The site on the arsenate-mycothiol transferase ArsC1 posed a problem of mixed chemistry: a binder had to cover hydrophobic side chains and proline-rich loops while accommodating the acidic groups and polar backbone beside them.

Target sequence: MSKTTVLFVCPDNSLLSPLAEAYLNFRAGGLMRAFSAGVAPSQELSRHVRRILSARGIDAKGLAPKPIDIFLMPHAEIPDRVVYLADQAPVALPPQWKTTTSSHWWNIAAKPPFPDGFGACATYFEKIAEAIDRLVEPPKTAGKAVSNRVA

Starting minibinder, 76 residues: SESEREREEYRRAREEAIEKLRELIELLSGKSDDAAKVIRRQSERVLRYIEKNKLNIEDYRLIAEIVNRILAELSQ

The predicted pose of the binder on its target:
Amino acid sequence: MSKTTVLFVCPDNSLLSPLAEAYLNFRAGGLMRAFSAGVAPSQELSRHVRRILSARGIDAKGLAPKPIDIFLMPHAEIPDRVVYLADQAPVALPPQWKTTTSSHWWNIAAKPPFPDGFGACATYFEKIAEAIDRLVEPPKTAGKAVSNRVA
Amino acid sequence: SESEREREEYRRAREEAIEKLRELIELLSGKSDDAAKVIRRQSERVLRYIEKNKLNIEDYRLIAEIVNRILAELSQ
């Protein structure tokens, strides 16, 4: 395997995690491969996803909510990282993930229900984009990061 | 005997998991969206593993349960 794999998780996979998946693949798809999933996937993406991504020139084609269970099948490909975007209970992961996968909480959103206006959703996306930029940014900007007190 | 019944239950669970994985892969083979591709990729990886290795019966049952849930969703 040549790319680091990241699984973004939010409760219904309709907004936060599809936005994160699309942005990481756009920003760093040569180095990383992002997926997204939900514990209780909705039928459709949030109506705001395409507009938010299009403002950054990112194609939303092919994004859709999907159940995290597809990653939990025995002998499925195991991601290198699981990133929770909302305040939610961790998913019960198979024991073999403990040696292969790190779990992270980015605290992009509080517990559901999330605000549904375009402006709130765009603000969530900007937080996600900032977190991804920090994840993929080379360390040579570390001096500025030392003076940054991000919570 | 109990041993024969246990071997038959194992065989049926394995066959069901394989059959369901193949059904899901075939259903998704004509779809081009990324979600369908991800589901198919994961299913194909599991199927290839089962074809080369033996799993315990609980894994076969879990695989079939997951695949049946996905198939039911795609039928709507």

All structures and outcomes here were computed, and none was confirmed by experiment.

The binder's second helix initially lay across target F35, I70, F71 and the loop from M73 to E77. Its third helix met target D69, I70, M73 and P74. Each trial altered the current lead, meaning the best design so far, and was compared with it.

Trial 1 made the changes Y49A and E73K, and predicted affinity was higher. On helix 2, the small alanine still touched target H75, as tyrosine had. On helix 3, the glutamate had only grazed target P67, whereas lysine formed a salt bridge with target D69 and a hydrogen bond to the backbone of target V39. Reversing the charge near an aspartate plausibly helped, although neither change was tested alone. Both were carried forward.

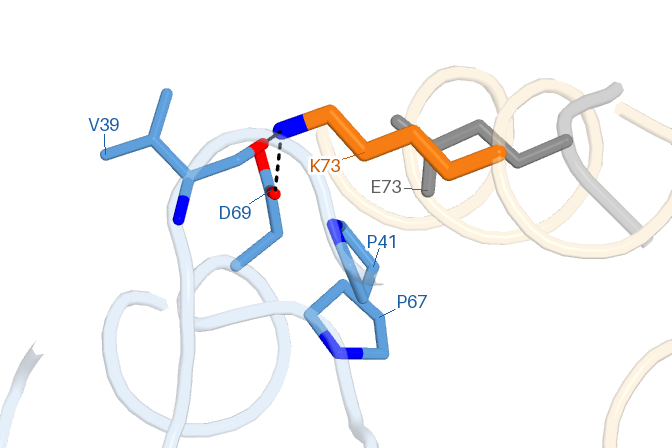
E73K near target V39, P41, P67 and D69, with the old binder laid onto the new pose, the old side chain gray, the new one orange and target residues blue. Dashes in these pictures mark polar contacts in a single prediction; the description keeps to bonds found in a majority of the models.

In trial 2, Q42K and D59S left predicted affinity much lower. The glutamine on helix 2 had rested against target I70, A76 and E77 and hydrogen-bonded to that glutamate's backbone. Lysine reached only target I70 and F71, and binder R41 lost its salt bridge to target E77. Serine kept the aspartate's contact with target P74, so the loosened hold on the loop's end seemed the likelier cause.

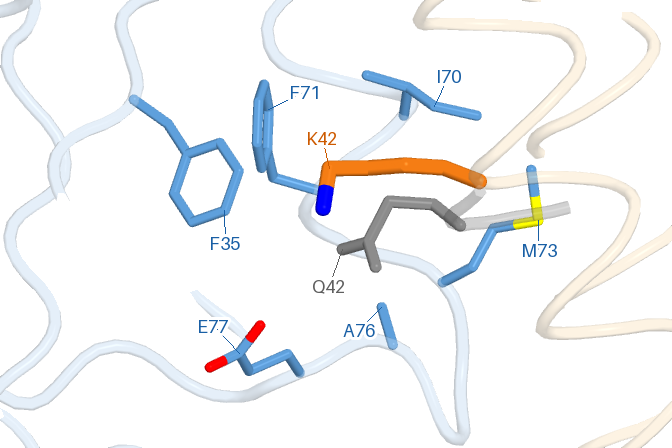
Q42K among target F35, I70, F71, A76 and E77.

Trial 3 combined L21H, D33E and I39M, and predicted affinity fell sharply. The original leucine had brushed target M73, the aspartate had touched target G62, and the isoleucine had sat against target I70. The variant could not be placed reliably, so no new contacts could explain the loss.

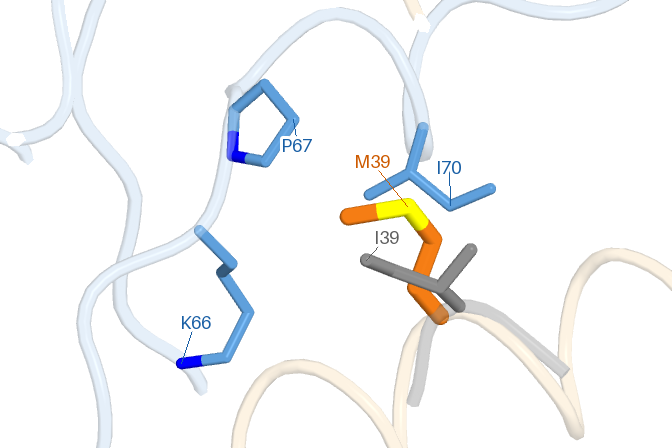
I39M near target K66, P67 and I70, with the variant laid onto the earlier design's pose.

With L21I and I63L in trial 4, predicted affinity was lower. Binder position 21, on helix 1, stayed at the fringe of the interface. The new leucine on helix 3 touched target M73 as well as P74, but neighboring binder L62 lost that proline. The isomer may have disturbed the packing around it.

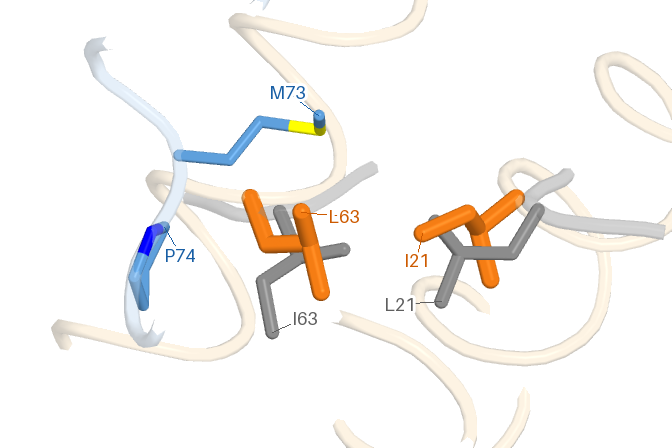
I63L and L21I beside target M73 and P74.

Trial 5 introduced L21R, D33G and Q42M, giving far lower predicted affinity. The binder adopted a different pose, with arginine only skimming target M73 and glycine leaving target G62. Methionine lay against target L72 and M73. It lacked glutamine's amide for bonding to the backbone of target E77, a possible contributor to the loss.

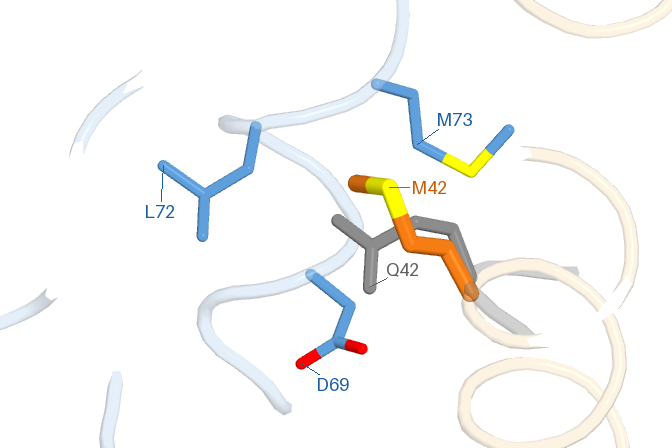
Q42M near target D69, L72 and M73, with the old binder laid onto the new pose.

After D34H, I39A and L55V in trial 6, predicted affinity was essentially unchanged. The new residues kept their respective target partners, G62, I70 and H75. The backbone hydrogen bond to target G62 and the salt bridge to target E77 disappeared, while binder D59 gained a hydrogen bond to target H75 and helix 3 added packing. These effects may have cancelled, and the changes were not kept.

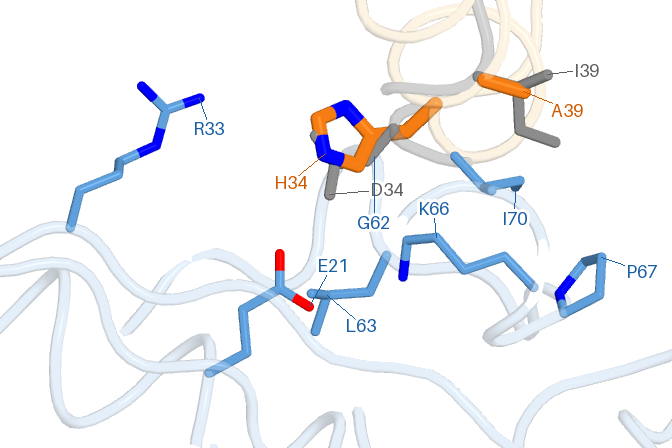
D34H and I39A near target E21, G62, K66 and I70.

Trial 7 brought A35P, Q42E and K73R together, and predicted affinity dropped steeply. In a shifted pose, proline lost alanine's contacts with target A64 and K66, glutamate moved to target P74, and arginine met target H75 instead of V39 and D69. Proline could have distorted the start of helix 2, and the new acid could have been repelled by target E77.

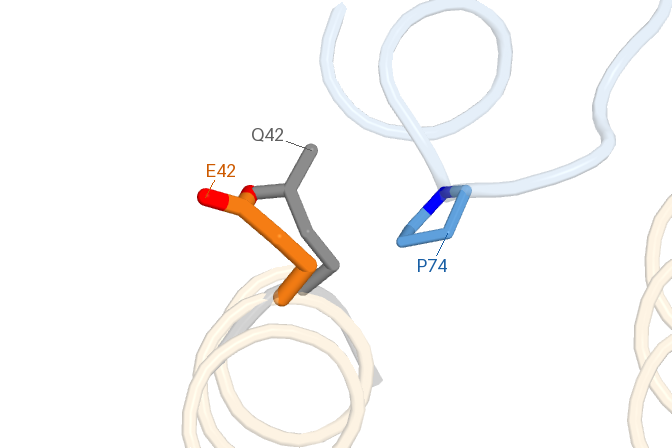
Q42E beside target P74, with the old binder laid onto the new pose.

Q42K and R45K, in trial 8, lowered predicted affinity. Both lysines formed salt bridges with target E77, but binder R41 lost its own, and glutamine's hydrogen bond to the target backbone was gone. Added charge pairing apparently did not replace the amide's fit.

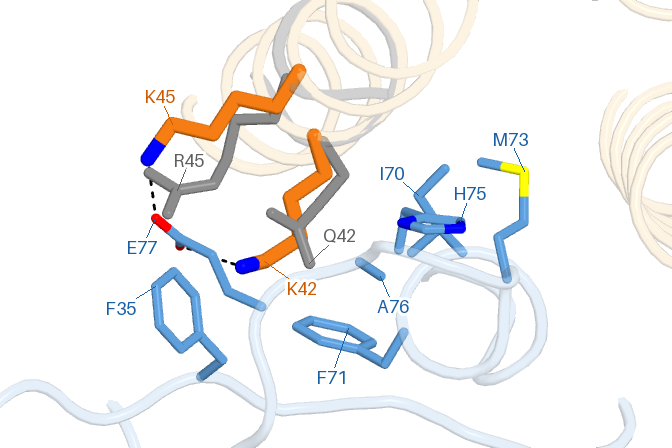
Q42K and R45K among target F35, I70, F71 and E77.

Trial 9 tested A49R, K73M and L74I, and predicted affinity came out much lower. Arginine still touched target H75, while isoleucine lost a marginal contact with target P67. Methionine lay against that proline but, lacking lysine's charged amine, made neither polar link to target D69 and V39. This supported the inference that those links mattered.

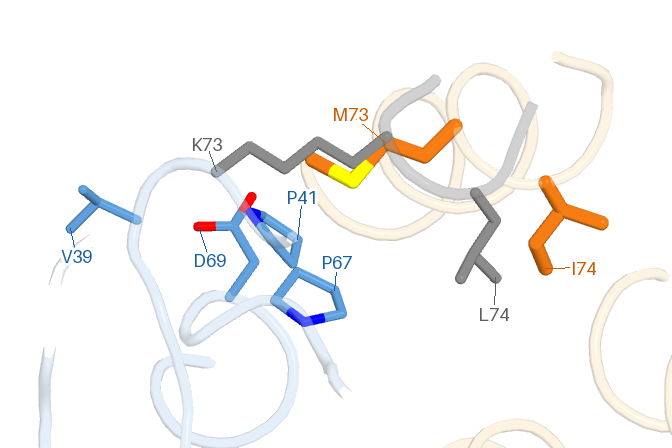
K73M and L74I near target V39, P41, P67 and D69.

For I39L and I70T in trial 10, predicted affinity was lower. Both binder isoleucines had touched target I70. In the variant's different pose, leucine met target M73 and P74, and threonine met target H75. Since alanine had been tolerated at binder position 39, the smaller, polar threonine was a reasonable suspect, though leucine's shape might also have interfered.

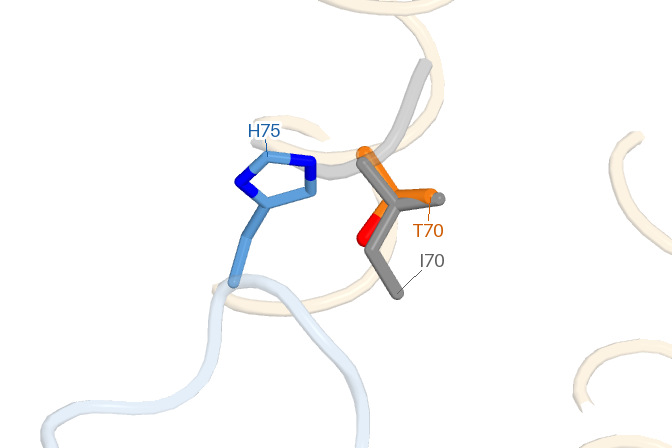
I70T beside target H75, with the old binder laid onto the new pose.

Trial 11 paired V46A with I70L and gave far lower predicted affinity. Alanine retained target M73 but no longer reached target A76, and leucine retained target P67 and I70 but not D69. Binder K73 also lost its hydrogen bond to target V39. Both replacements were nonpolar, which suggested that size and branching mattered at one or both positions.

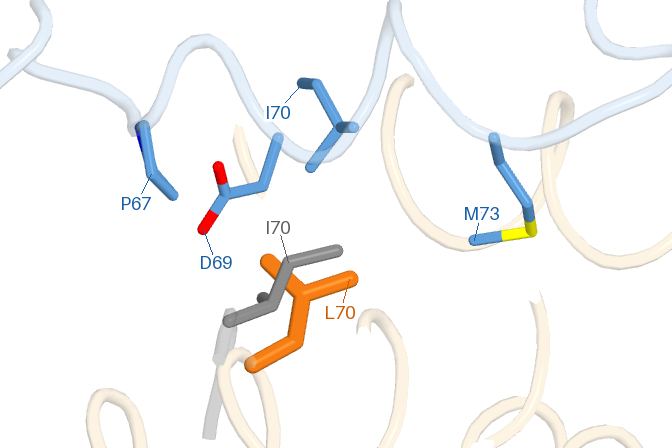
I70L among target P67, D69, I70 and M73.

In trial 12, D34G, R41K and I63V left predicted affinity about level. Glycine preserved the hydrogen bond to target G62, which needed only backbone atoms, and valine still reached target P74. Lysine did not keep arginine's salt bridge to target E77, but binder Q42 gained a hydrogen bond to that residue, perhaps compensating. The current lead stayed in place.

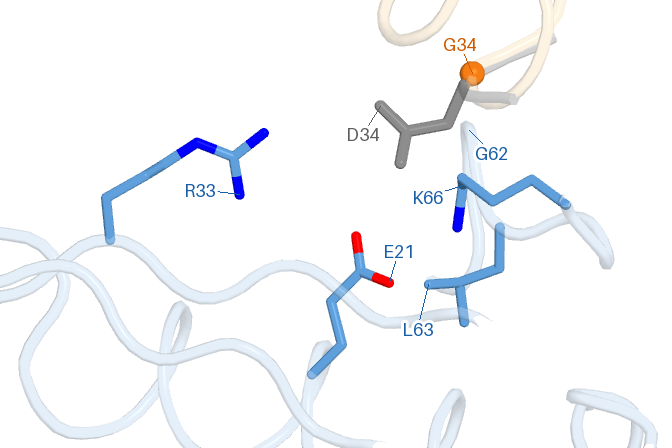
D34G near target E21, R33, G62, L63 and K66.

Trial 13 joined Q42K to I63V, and predicted affinity declined. Valine again touched target P74. Lysine lay along target F35, I70 and F71 and paired with target E77, giving up target A76 and the backbone hydrogen bond. Because the valine had been tolerated in trial 12, lysine was the more probable cause.

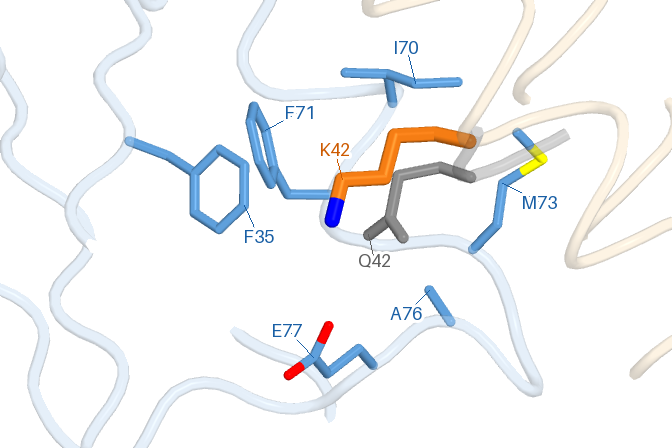
Q42K beside target F35, I70, F71, A76 and E77.

D33G, V38I and R69D made predicted affinity much lower in trial 14. The binder sat differently, with neither glycine nor isoleucine in steady contact, whereas the valine had nestled against target F35 and F71. The arginine's salt bridge to target D69 gave way to an aspartate touching target H75. Repulsion between acids or crowding at the aromatic rings could have driven the move.

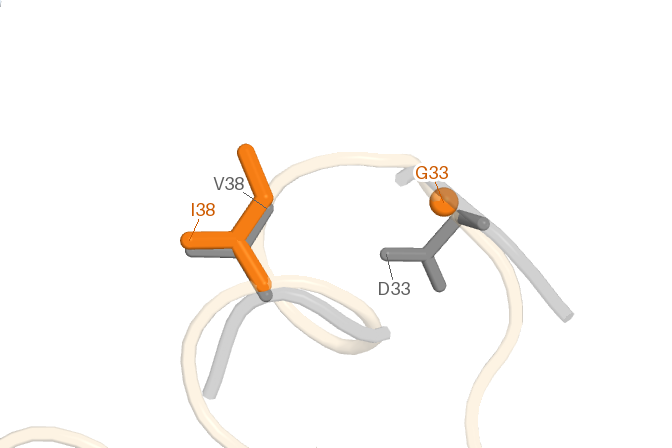
V38I and D33G, with the old binder laid onto the new pose and no target residue close enough to draw.

Trial 15 made R41L and Q42G, and predicted affinity was lower. Leucine found no lasting partner in place of arginine's salt bridge to target E77. Glycine only grazed target I70 and M73, so losing glutamine's packing and hydrogen bond probably contributed.

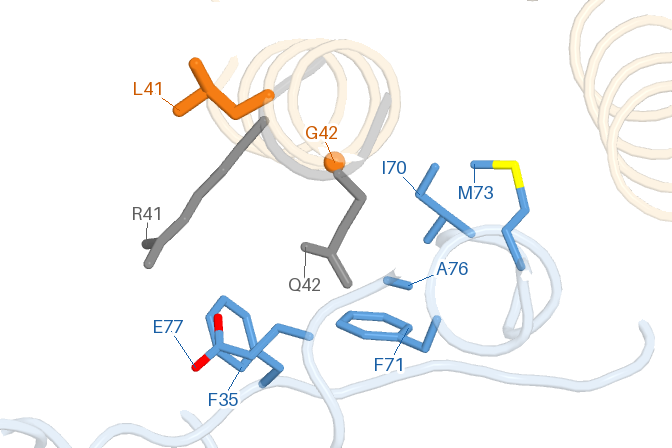
Q42G and R41L near target F35, I70, M73 and E77.

Trial 16 made E15A, R41M and I63T, and predicted affinity was higher. Methionine exchanged the salt bridge to target E77 for contact with target F35, whose ring plausibly suited a flexible, sulfur-containing side chain. Threonine only brushed target M73 and P74, where isoleucine had packed against the proline. Binder position 15, on helix 1, had no steady target contact before or after. No change was isolated, and all three were kept.

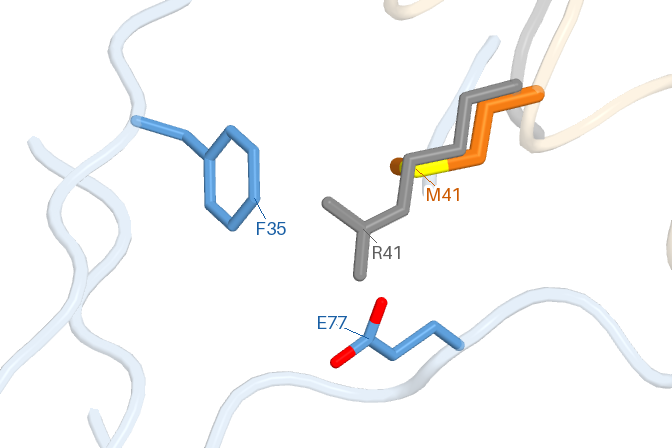
R41M beside target F35 and E77.

The best design overall carried E15A, R41M, Y49A, I63T and E73K. Its predicted affinity was much higher than the starting design's, and its interface was modelled with confidence.

Final sequence: SESEREREEYRRARAEAIEKLRELIELLSGKSDDAAKVIRMQSERVLRAIEKNKLNIEDYRLTAEIVNRILAKLSQ

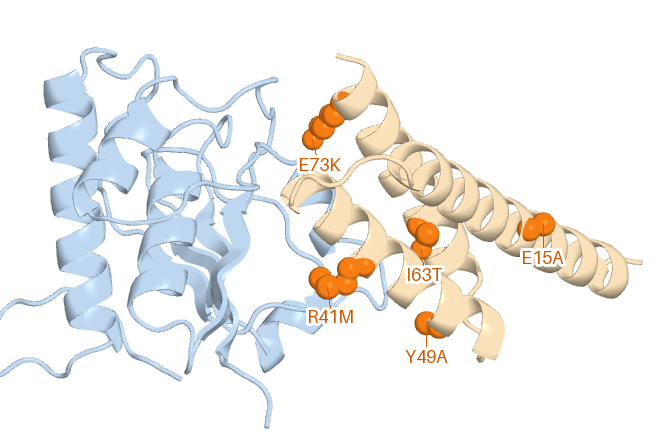
The final complex, with the target pale blue, the binder pale orange and side chains that differ from the start as orange spheres.

On binder helix 2, the predictions favored glutamine at 42, bonded to the backbone of target E77, and compact hydrophobic residues: V38 against target F35 and F71, and V46 against target M73 and A76. Binder position 41 did not need a charge, and methionine there reached target F35. On helix 3, they favored isoleucine at 70 over target P67 and I70, with binder R69 and K73 supplying positive charge to target D69. Binder positions 34, 39, 49, 55 and 63 accepted smaller side chains.

Because changes always came in groups, the warnings remained inferences. The predictions argued against replacing binder Q42, removing the positive charges facing target D69, placing proline at binder position 35, or reshaping the nonpolar side chains at binder positions 38, 46 and 70.